Client: The target is the phosphocarrier protein HPr from Bacillota: MVSFEYEIKDVHGIHARPATDLFKLTKNYESAVKVAKGDREVPFKGLMGIMSLGAKQGDTVKFTFEGPDEEAEMAAVKEFMEANL

My starting design is a 68-residue minibinder: NLAAFSPAARRRVRRLIRQIVRAGRRRFGFTPEQARNLRRALERLAASFDTARDAIKLLEPVLDHARQ

This is the structural model for those sequences.
């Protein structure tokens, strides 16, 4: 099980191109992935997880990965967040 | 805002969004607050596309995924 925290920097949030890229990136993940903001945690099913939390600029979110490819999946999501959010 | 889309396209996009939110509630247990957050974010996302057709090309696979 691996995890990372990330402070959201982009006020515009997820829009057309990052949304499409995130869906493509995550649709076939086999790990149990969760995303949390404060005391709220949801399954990370790509866009829906992040969107359901209502995370905004300045919020810190925590991603948790548990599965056979957890390290590679975490690295890919971390890179996505750094490049887009 | 979906105002740039035709009335028919707006209705189709809103229907897809409602279906995605409903699937999220049933499959992932989203609370009413989380469902409202998801709906609002999906509306902003759809409005960020140049055309309704492009928005639908993402929203349909998202709905299919949410139902699995």
């Amino acid at each position: 099980m691996v995890s990372f925290e990330y402070e959201i920097k982009d006020v515009h949030g997820i829009h057309a191109r990052p949304a499409t890229d995130l869906f493509k990136l995550t649709k076939n993940y086999e790990s149990a992935v969760k995303v949390a903001k404060g005391d709220r945690e949801v399954p990370f099913k790509g866009l829906m997880g992040i969107m359901s939390l209502g995370a905004k600029q300045g919020d810190t979110v925590k991603f948790t990965f548990e599965g056979p490819d957890e390290e590679a999946e975490m690295a890919a999501v971390k890179e996505f967040m750094e490049a887009n959010l | 805002n979906l105002a740039a889309f035709s009335p028919a396209a707006r209705r189709r996009v809103r229907r897809l969004i409602r279906q995605i939110v409903r699937a999220g509630r049933r499959r992932f247990g989203f609370t009413p607050e989380q469902a409202r957050n998801l709906r609002r974010a999906l509306e902003r996302l759809a409005a960020s596309f140049d055309t309704a057709r492009d928005a639908i090309k993402l929203l349909e696979p998202v709905l299919d995924h949410a139902r699995q």

How does it sit?

Consultant: All the structures and binding changes here are predictions, not measurements. The binder's second helix lays Leu38, Ala41, Leu42 and Leu45 against the target's Met51, while its third helix covers target Phe23. Binder Ile20, Phe28 and Phe30 gather around target Met48. Among the polar contacts, binder Glu33 forms a salt bridge with target Arg40, and binder Asn37 and Ser48 hydrogen-bond to the target's backbone.

Client: What happens on swapping the binder's leucine 45 to lysine and alanine 66 to valine?

Consultant: Predicted binding is greatly reduced. Leu45 rests on the target's His15, Ala19 and Met51, and Ala66 on its Met48, but the variant cannot be placed reliably. Burying lysine's charge may be costly, though the two swaps cannot be separated here.

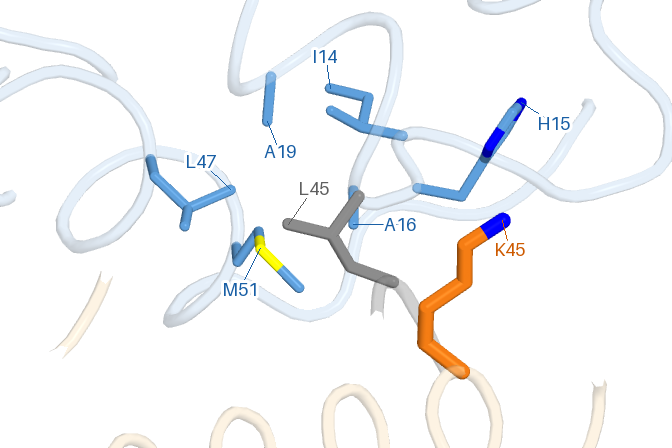
Leucine 45 to lysine near target His15, Ala19 and Met51, with the old side chain gray, the new one orange and target residues blue. The close-ups each come from a single predicted structure, whose polar contacts are dashed; the text counts only contacts that most of the models share.

Client: What about leucine 38 to phenylalanine with leucine 58 to tryptophan?

Consultant: Predicted affinity falls sharply. Leu38 meets target Met48, Met51 and Ser52, while Leu58, in the third helix, meets target Ala19, Thr20 and Phe23. No dependable arrangement emerges with the rings, so either or both may fit poorly.

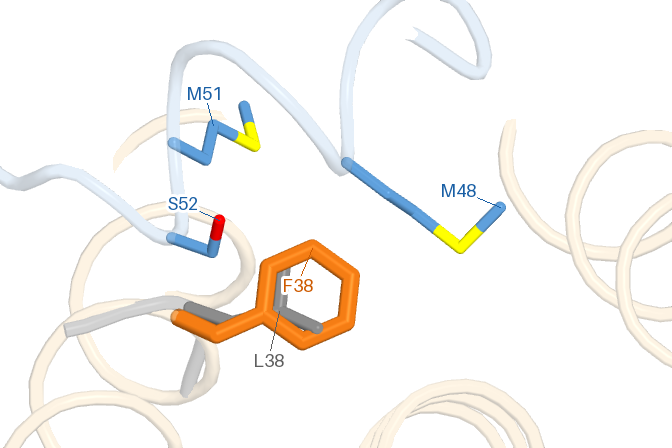
Leucine 38 to phenylalanine, overlaid on the earlier pose, with target Met48, Met51 and Ser52.

Client: And alanine 66 to methionine alone?

Consultant: This design is predicted to bind far more weakly. Ala66, near the end of the third helix, touches target Met48, which other binder residues already surround. The variant's placement is uncertain, but there may be room for only a small side chain.

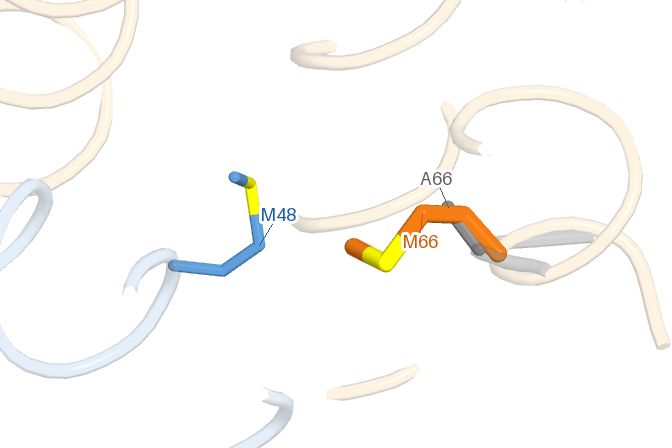
Alanine 66 to methionine beside target Met48.

Client: How does leucine 42 to tyrosine fare?

Consultant: It is computed to be highly unfavorable. Leu42 lies against target Met51, and the tyrosine design has no trustworthy bound structure. Perhaps its hydroxyl lacks a hydrogen-bonding partner in these nonpolar surroundings.

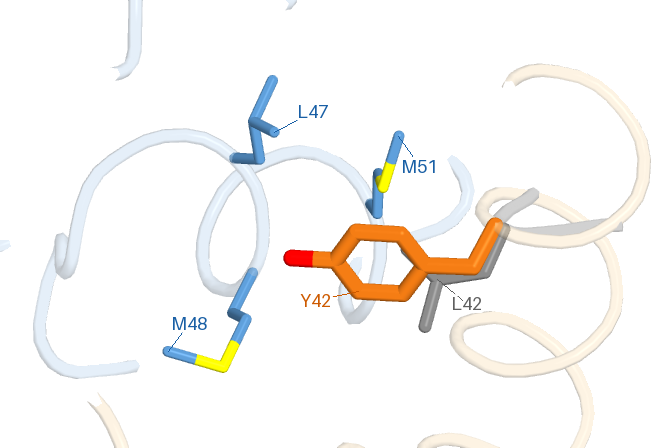
Leucine 42 to tyrosine, overlaid on the earlier pose, with target Leu47, Met48 and Met51.

Client: What of leucine 58 to tryptophan with histidine 65 to glutamine?

Consultant: Predicted binding is reduced. Trp58 only grazes target Ala19, Thr20 and Met51, giving up leucine's contact with Phe23. Farther along the third helix, Gln65 keeps target Phe23 but loses Lys27. Binder Ile20 also leaves target Met48, and binder Leu45 leaves target His15 and Ala19, suggesting that the pair loosens the wider interface.

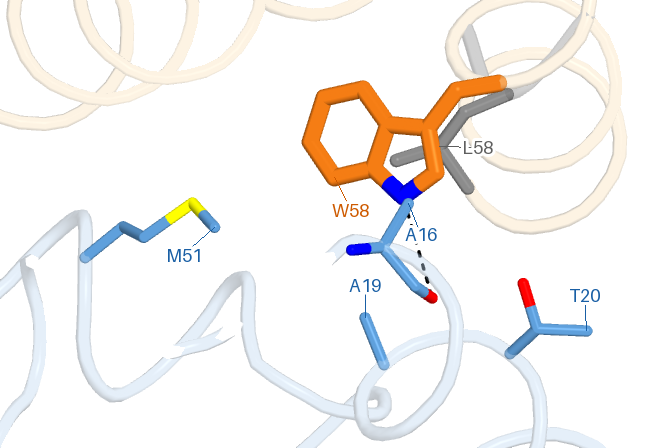
Leucine 58 to tryptophan, with the old binder overlaid on the new pose, near target Ala19, Thr20 and Met51.

Client: Suppose we swap asparagine 37 to histidine and leucine 42 to arginine?

Consultant: The pair is predicted to destabilize the complex severely. Asn37 hydrogen-bonds to the backbone of target Ser52, and Leu42 covers target Met51. The new contacts cannot be established, but losing that bond or burying a charge could each be responsible.

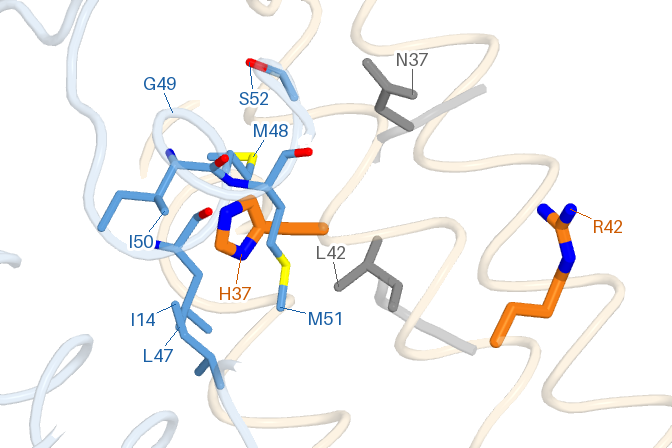
Asparagine 37 to histidine and leucine 42 to arginine, overlaid on the earlier pose, near target Met48, Met51 and Ser52.

Client: And leucine 45 to phenylalanine with leucine 58 to phenylalanine?

Consultant: There is a large fall in predicted affinity. Both leucines touch target Ala19, from different helices, and the variant has no clear docking position. The swaps preserve hydrophobic character, so shape may be the difficulty at either site.

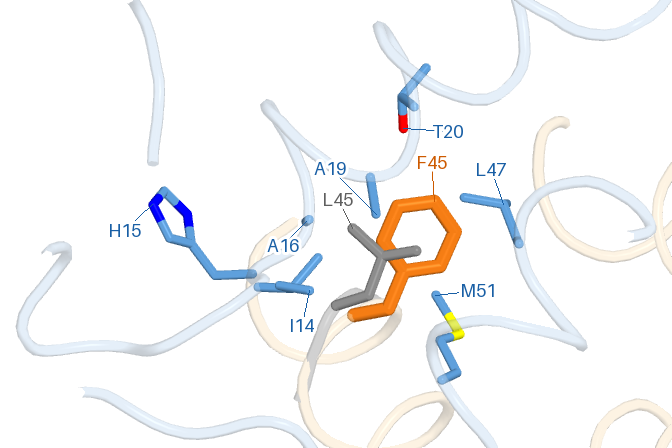
Leucine 45 to phenylalanine among target His15, Ala19, Thr20 and Met51.

Client: What does leucine 58 to tyrosine do?

Consultant: It greatly reduces predicted binding. Leucine sits on target Ala19, Thr20 and Phe23, whereas tyrosine's contacts remain unresolved. One possibility is that its hydroxyl reaches too far into a mostly nonpolar patch.

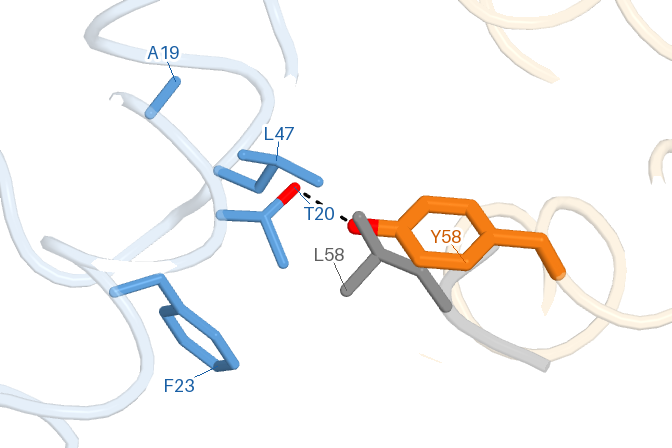
Leucine 58 to tyrosine with target Ala19, Thr20, Phe23 and Leu47.

Client: And leucine 45 to phenylalanine by itself?

Consultant: That design is predicted to bind much more weakly. Leucine's fit against target His15, Ala19 and Met51 gives way to an uncertain placement, perhaps because a rigid ring is too broad there. This swap alone could account for the double phenylalanine result.

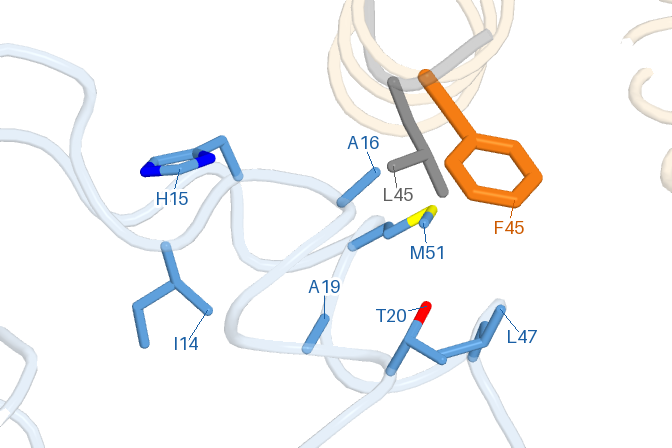
Leucine 45 to phenylalanine beside target Ile14, His15, Ala19 and Met51.

Client: How about leucine 42 to proline with histidine 65 to phenylalanine?

Consultant: Together they are computed to be very unfavorable. Leu42 touches target Met51 and His65 touches target Phe23 and Lys27; their replacements cannot be located with confidence. Proline lacks a backbone amide hydrogen and may disrupt the second helix, though its effect is not isolated.

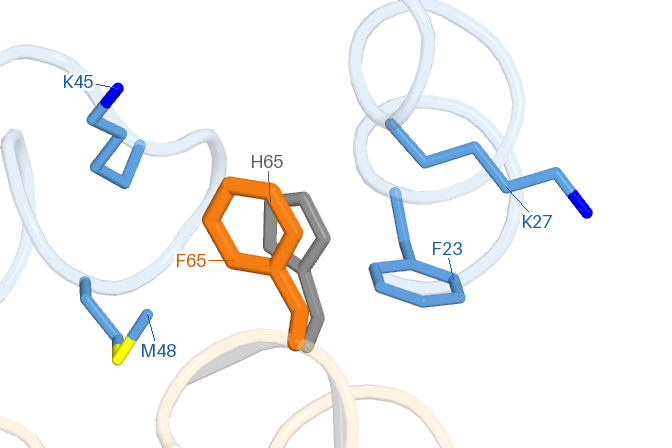
Histidine 65 to phenylalanine, overlaid on the earlier pose, with target Phe23, Lys27, Lys45 and Met48.

Client: What comes of asparagine 37 to valine?

Consultant: Predicted affinity falls. Valine's side chain cannot replace the hydrogen bond to target Ser52, and the binder shifts until Val37 just brushes target Ala16. New contacts appear, including binder Arg44 with target Arg17, but binder Ile20, Phe28 and Phe30 lose target Met48, Lys45 and Val42, respectively. Asparagine may help hold the binder in register. The starting sequence remains the best design so far.

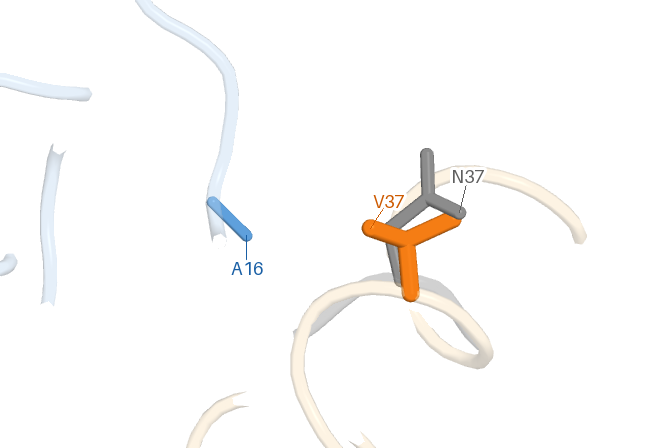
Asparagine 37 to valine, with the old binder overlaid on the new pose, near target Ala16.

Client: And proline 61 to leucine?

Consultant: Predicted binding is greatly improved. Either residue touches target Phe23, but now binder Val62 also reaches target Met48, and binder His65 reaches target Lys45. Replacing proline plausibly lets the third helix form more regularly and settle against the target. This becomes the best design so far, and Leu61 is carried forward.

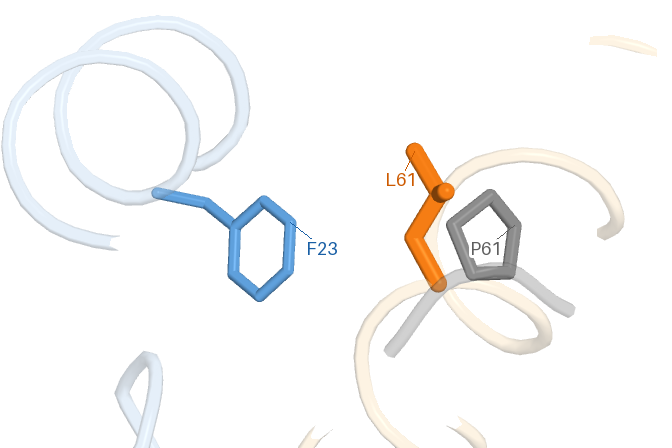
Proline 61 to leucine beside target Phe23.

Client: On that background, what does glutamine 34 to leucine do?

Consultant: It is predicted to destabilize the complex substantially. Gln34, early in the second helix, lies against target Ser52, and the leucine design finds no convincing position. A polar side chain may suit this spot, but that contact hardly explains so large an effect.

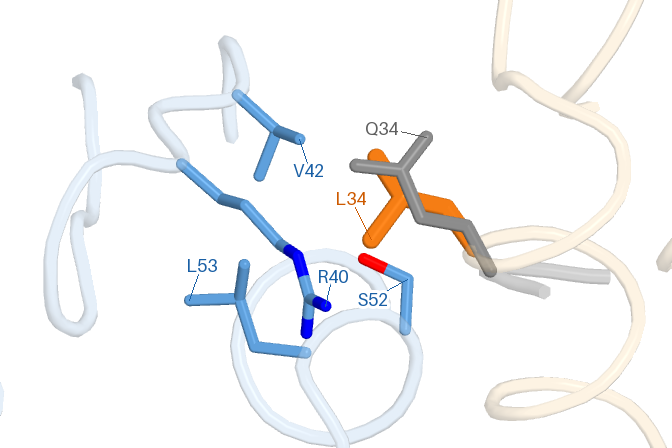
Glutamine 34 to leucine with target Arg40, Val42, Ser52 and Leu53.

Client: What about serine 48 to phenylalanine with histidine 65 to methionine?

Consultant: Predicted affinity drops steeply. Binder Ser48 touches target His15 and hydrogen-bonds to the backbone of target Ala16, while binder His65 meets target Phe23, Lys27 and Lys45. The new geometry is unclear. Both swaps remove polar groups, and either could matter.

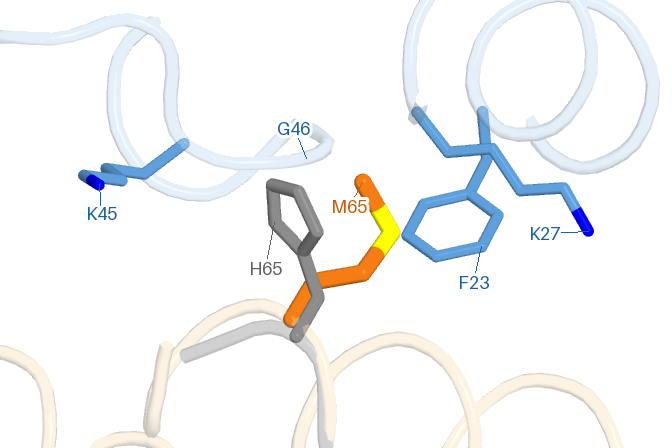
Histidine 65 to methionine, overlaid on the earlier pose, with target Phe23, Lys27, Lys45 and Gly46.

Client: And alanine 23 to threonine with leucine 42 to phenylalanine?

Consultant: Predicted binding is essentially unchanged. In the first helix, Ala23 skims target Met48, whereas Thr23 makes no lasting contact. Phe42 keeps target Met51 and adds Met48, but binder Gln34 loses target Ser52. A nonpolar ring thus seems tolerable at position 42 in this setting. Neither swap is kept.

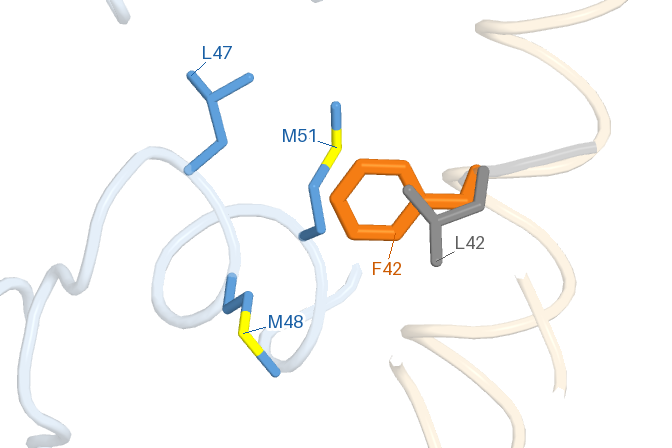
Leucine 42 to phenylalanine with target Leu47, Met48 and Met51.

Client: How do alanine 52 to proline and leucine 58 to phenylalanine fare?

Consultant: This design is predicted to bind more tightly. Phe58 retains leucine's contacts with target Ala19, Thr20 and Phe23 and adds Leu47, perhaps filling the patch more fully. Binder position 52 has no persistent target contact either way, but it lies at the start of the third helix, where proline is often comfortable. Neither swap can take sole credit, and both join Leu61 in the best design so far.

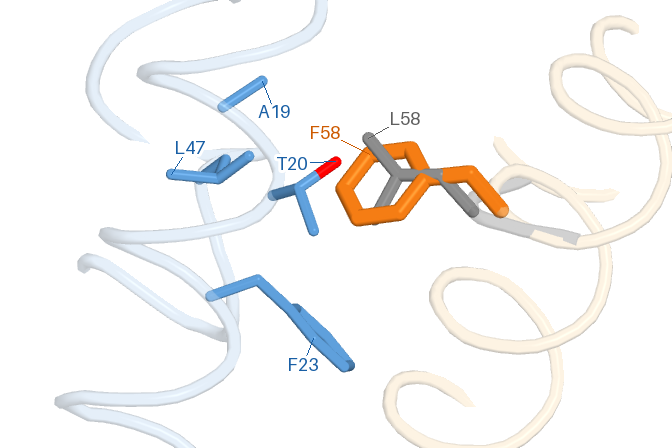
Leucine 58 to phenylalanine with target Ala19, Thr20, Phe23 and Leu47.

Client: What happens with valine 62 to histidine?

Consultant: Predicted binding is reduced. Valine spans target Phe23 and Met48. Histidine keeps Phe23 but trades Met48 for Gly46 and Leu47, hydrogen-bonding to the Gly46 backbone. Meanwhile, binder Leu45 loses target Met51 and binder Phe58 loses target Leu47. The new bond apparently does not repay the lost packing.

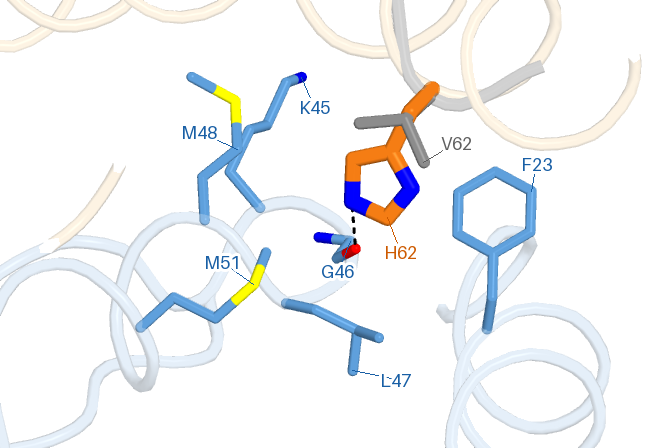
Valine 62 to histidine among target Phe23, Gly46, Leu47 and Met48.

Client: And leucine 38 to tyrosine?

Consultant: The swap is computed to be strongly unfavorable. Tyr38 still meets target Met48, Met51 and Ser52, but binder Ile20, Phe30 and Leu61 lose target Met48, Val42 and Phe23, respectively. Binder Arg27 also comes near target Lys45, another positive charge. The larger ring may wedge the surfaces apart.

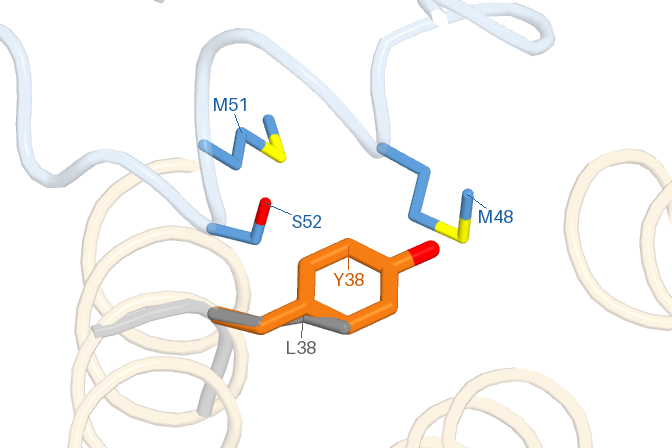
Leucine 38 to tyrosine with target Met48, Met51 and Ser52.

Client: What of phenylalanine 28 to methionine with histidine 65 to phenylalanine?

Consultant: Predicted affinity falls a long way. Met28 preserves the first helix's contacts with target Pro43, Lys45 and Met48. Phe65 keeps histidine's neighbors and adds target Thr26, but the backbone hydrogen bond with target Lys45 disappears. Binder Leu45 and Phe58 also lose target Met51 and Leu47, respectively. These losses may explain the result, without showing which swap causes it.

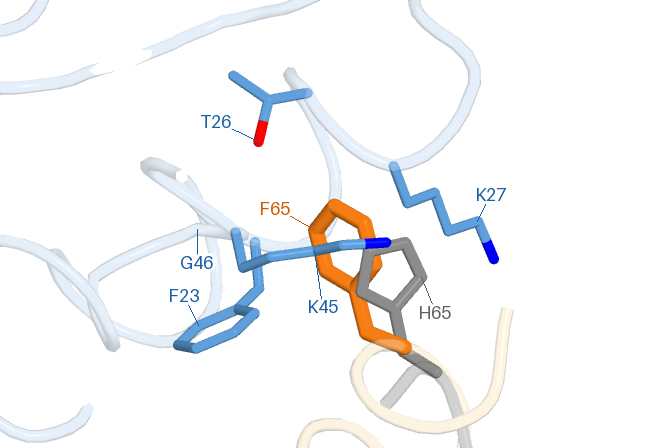
Histidine 65 to phenylalanine with target Phe23, Thr26, Lys27 and Lys45.

Client: Which design is best overall?

Consultant: The one combining alanine 52 to proline, leucine 58 to phenylalanine and proline 61 to leucine. It is predicted to bind far more tightly than the start, with a confidently modelled interface.

Its sequence is: NLAAFSPAARRRVRRLIRQIVRAGRRRFGFTPEQARNLRRALERLAASFDTPRDAIKFLELVLDHARQ

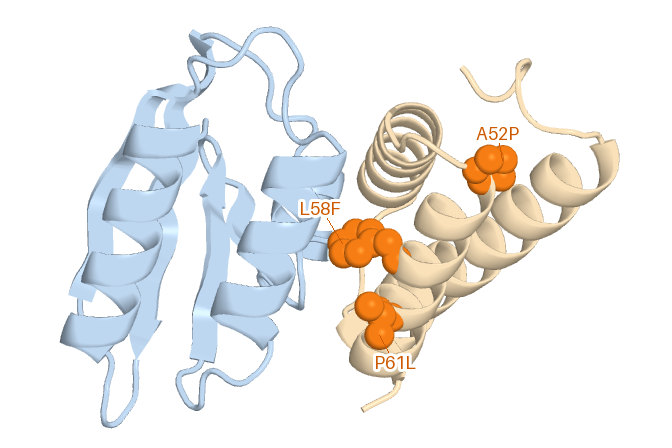
The whole final complex, with the target pale blue, the binder pale orange and the changed side chains Pro52, Phe58 and Leu61 as orange spheres.

Client: So what does this target want from a binder?

Consultant: The predictions favor closely fitted nonpolar side chains over the target's Met48, Met51 and Phe23. On the binder, that means Phe28 and Phe30, leucines at 38 and 45, and leucine or possibly phenylalanine at 42. Along the third helix, they favor Phe58, as seen alongside Pro52, then Leu61, Val62 and a small Ala66. Leucine in place of proline at 61 gives the clearest single gain.

Around that core, they favor keeping the binder's polar Gln34 and the hydrogen bonds of Asn37, Ser48 and His65, although the last two change only in paired swaps. Its Glu33 salt bridge is present in the final design but untested.

The swaps to avoid are rings at 38 or 45, tyrosine at 42 or 58, histidine at 62 and extra bulk at 66, and probably buried charges or mid-helix prolines too. A new contact can come at the cost of packing elsewhere, so judge each swap across the whole interface.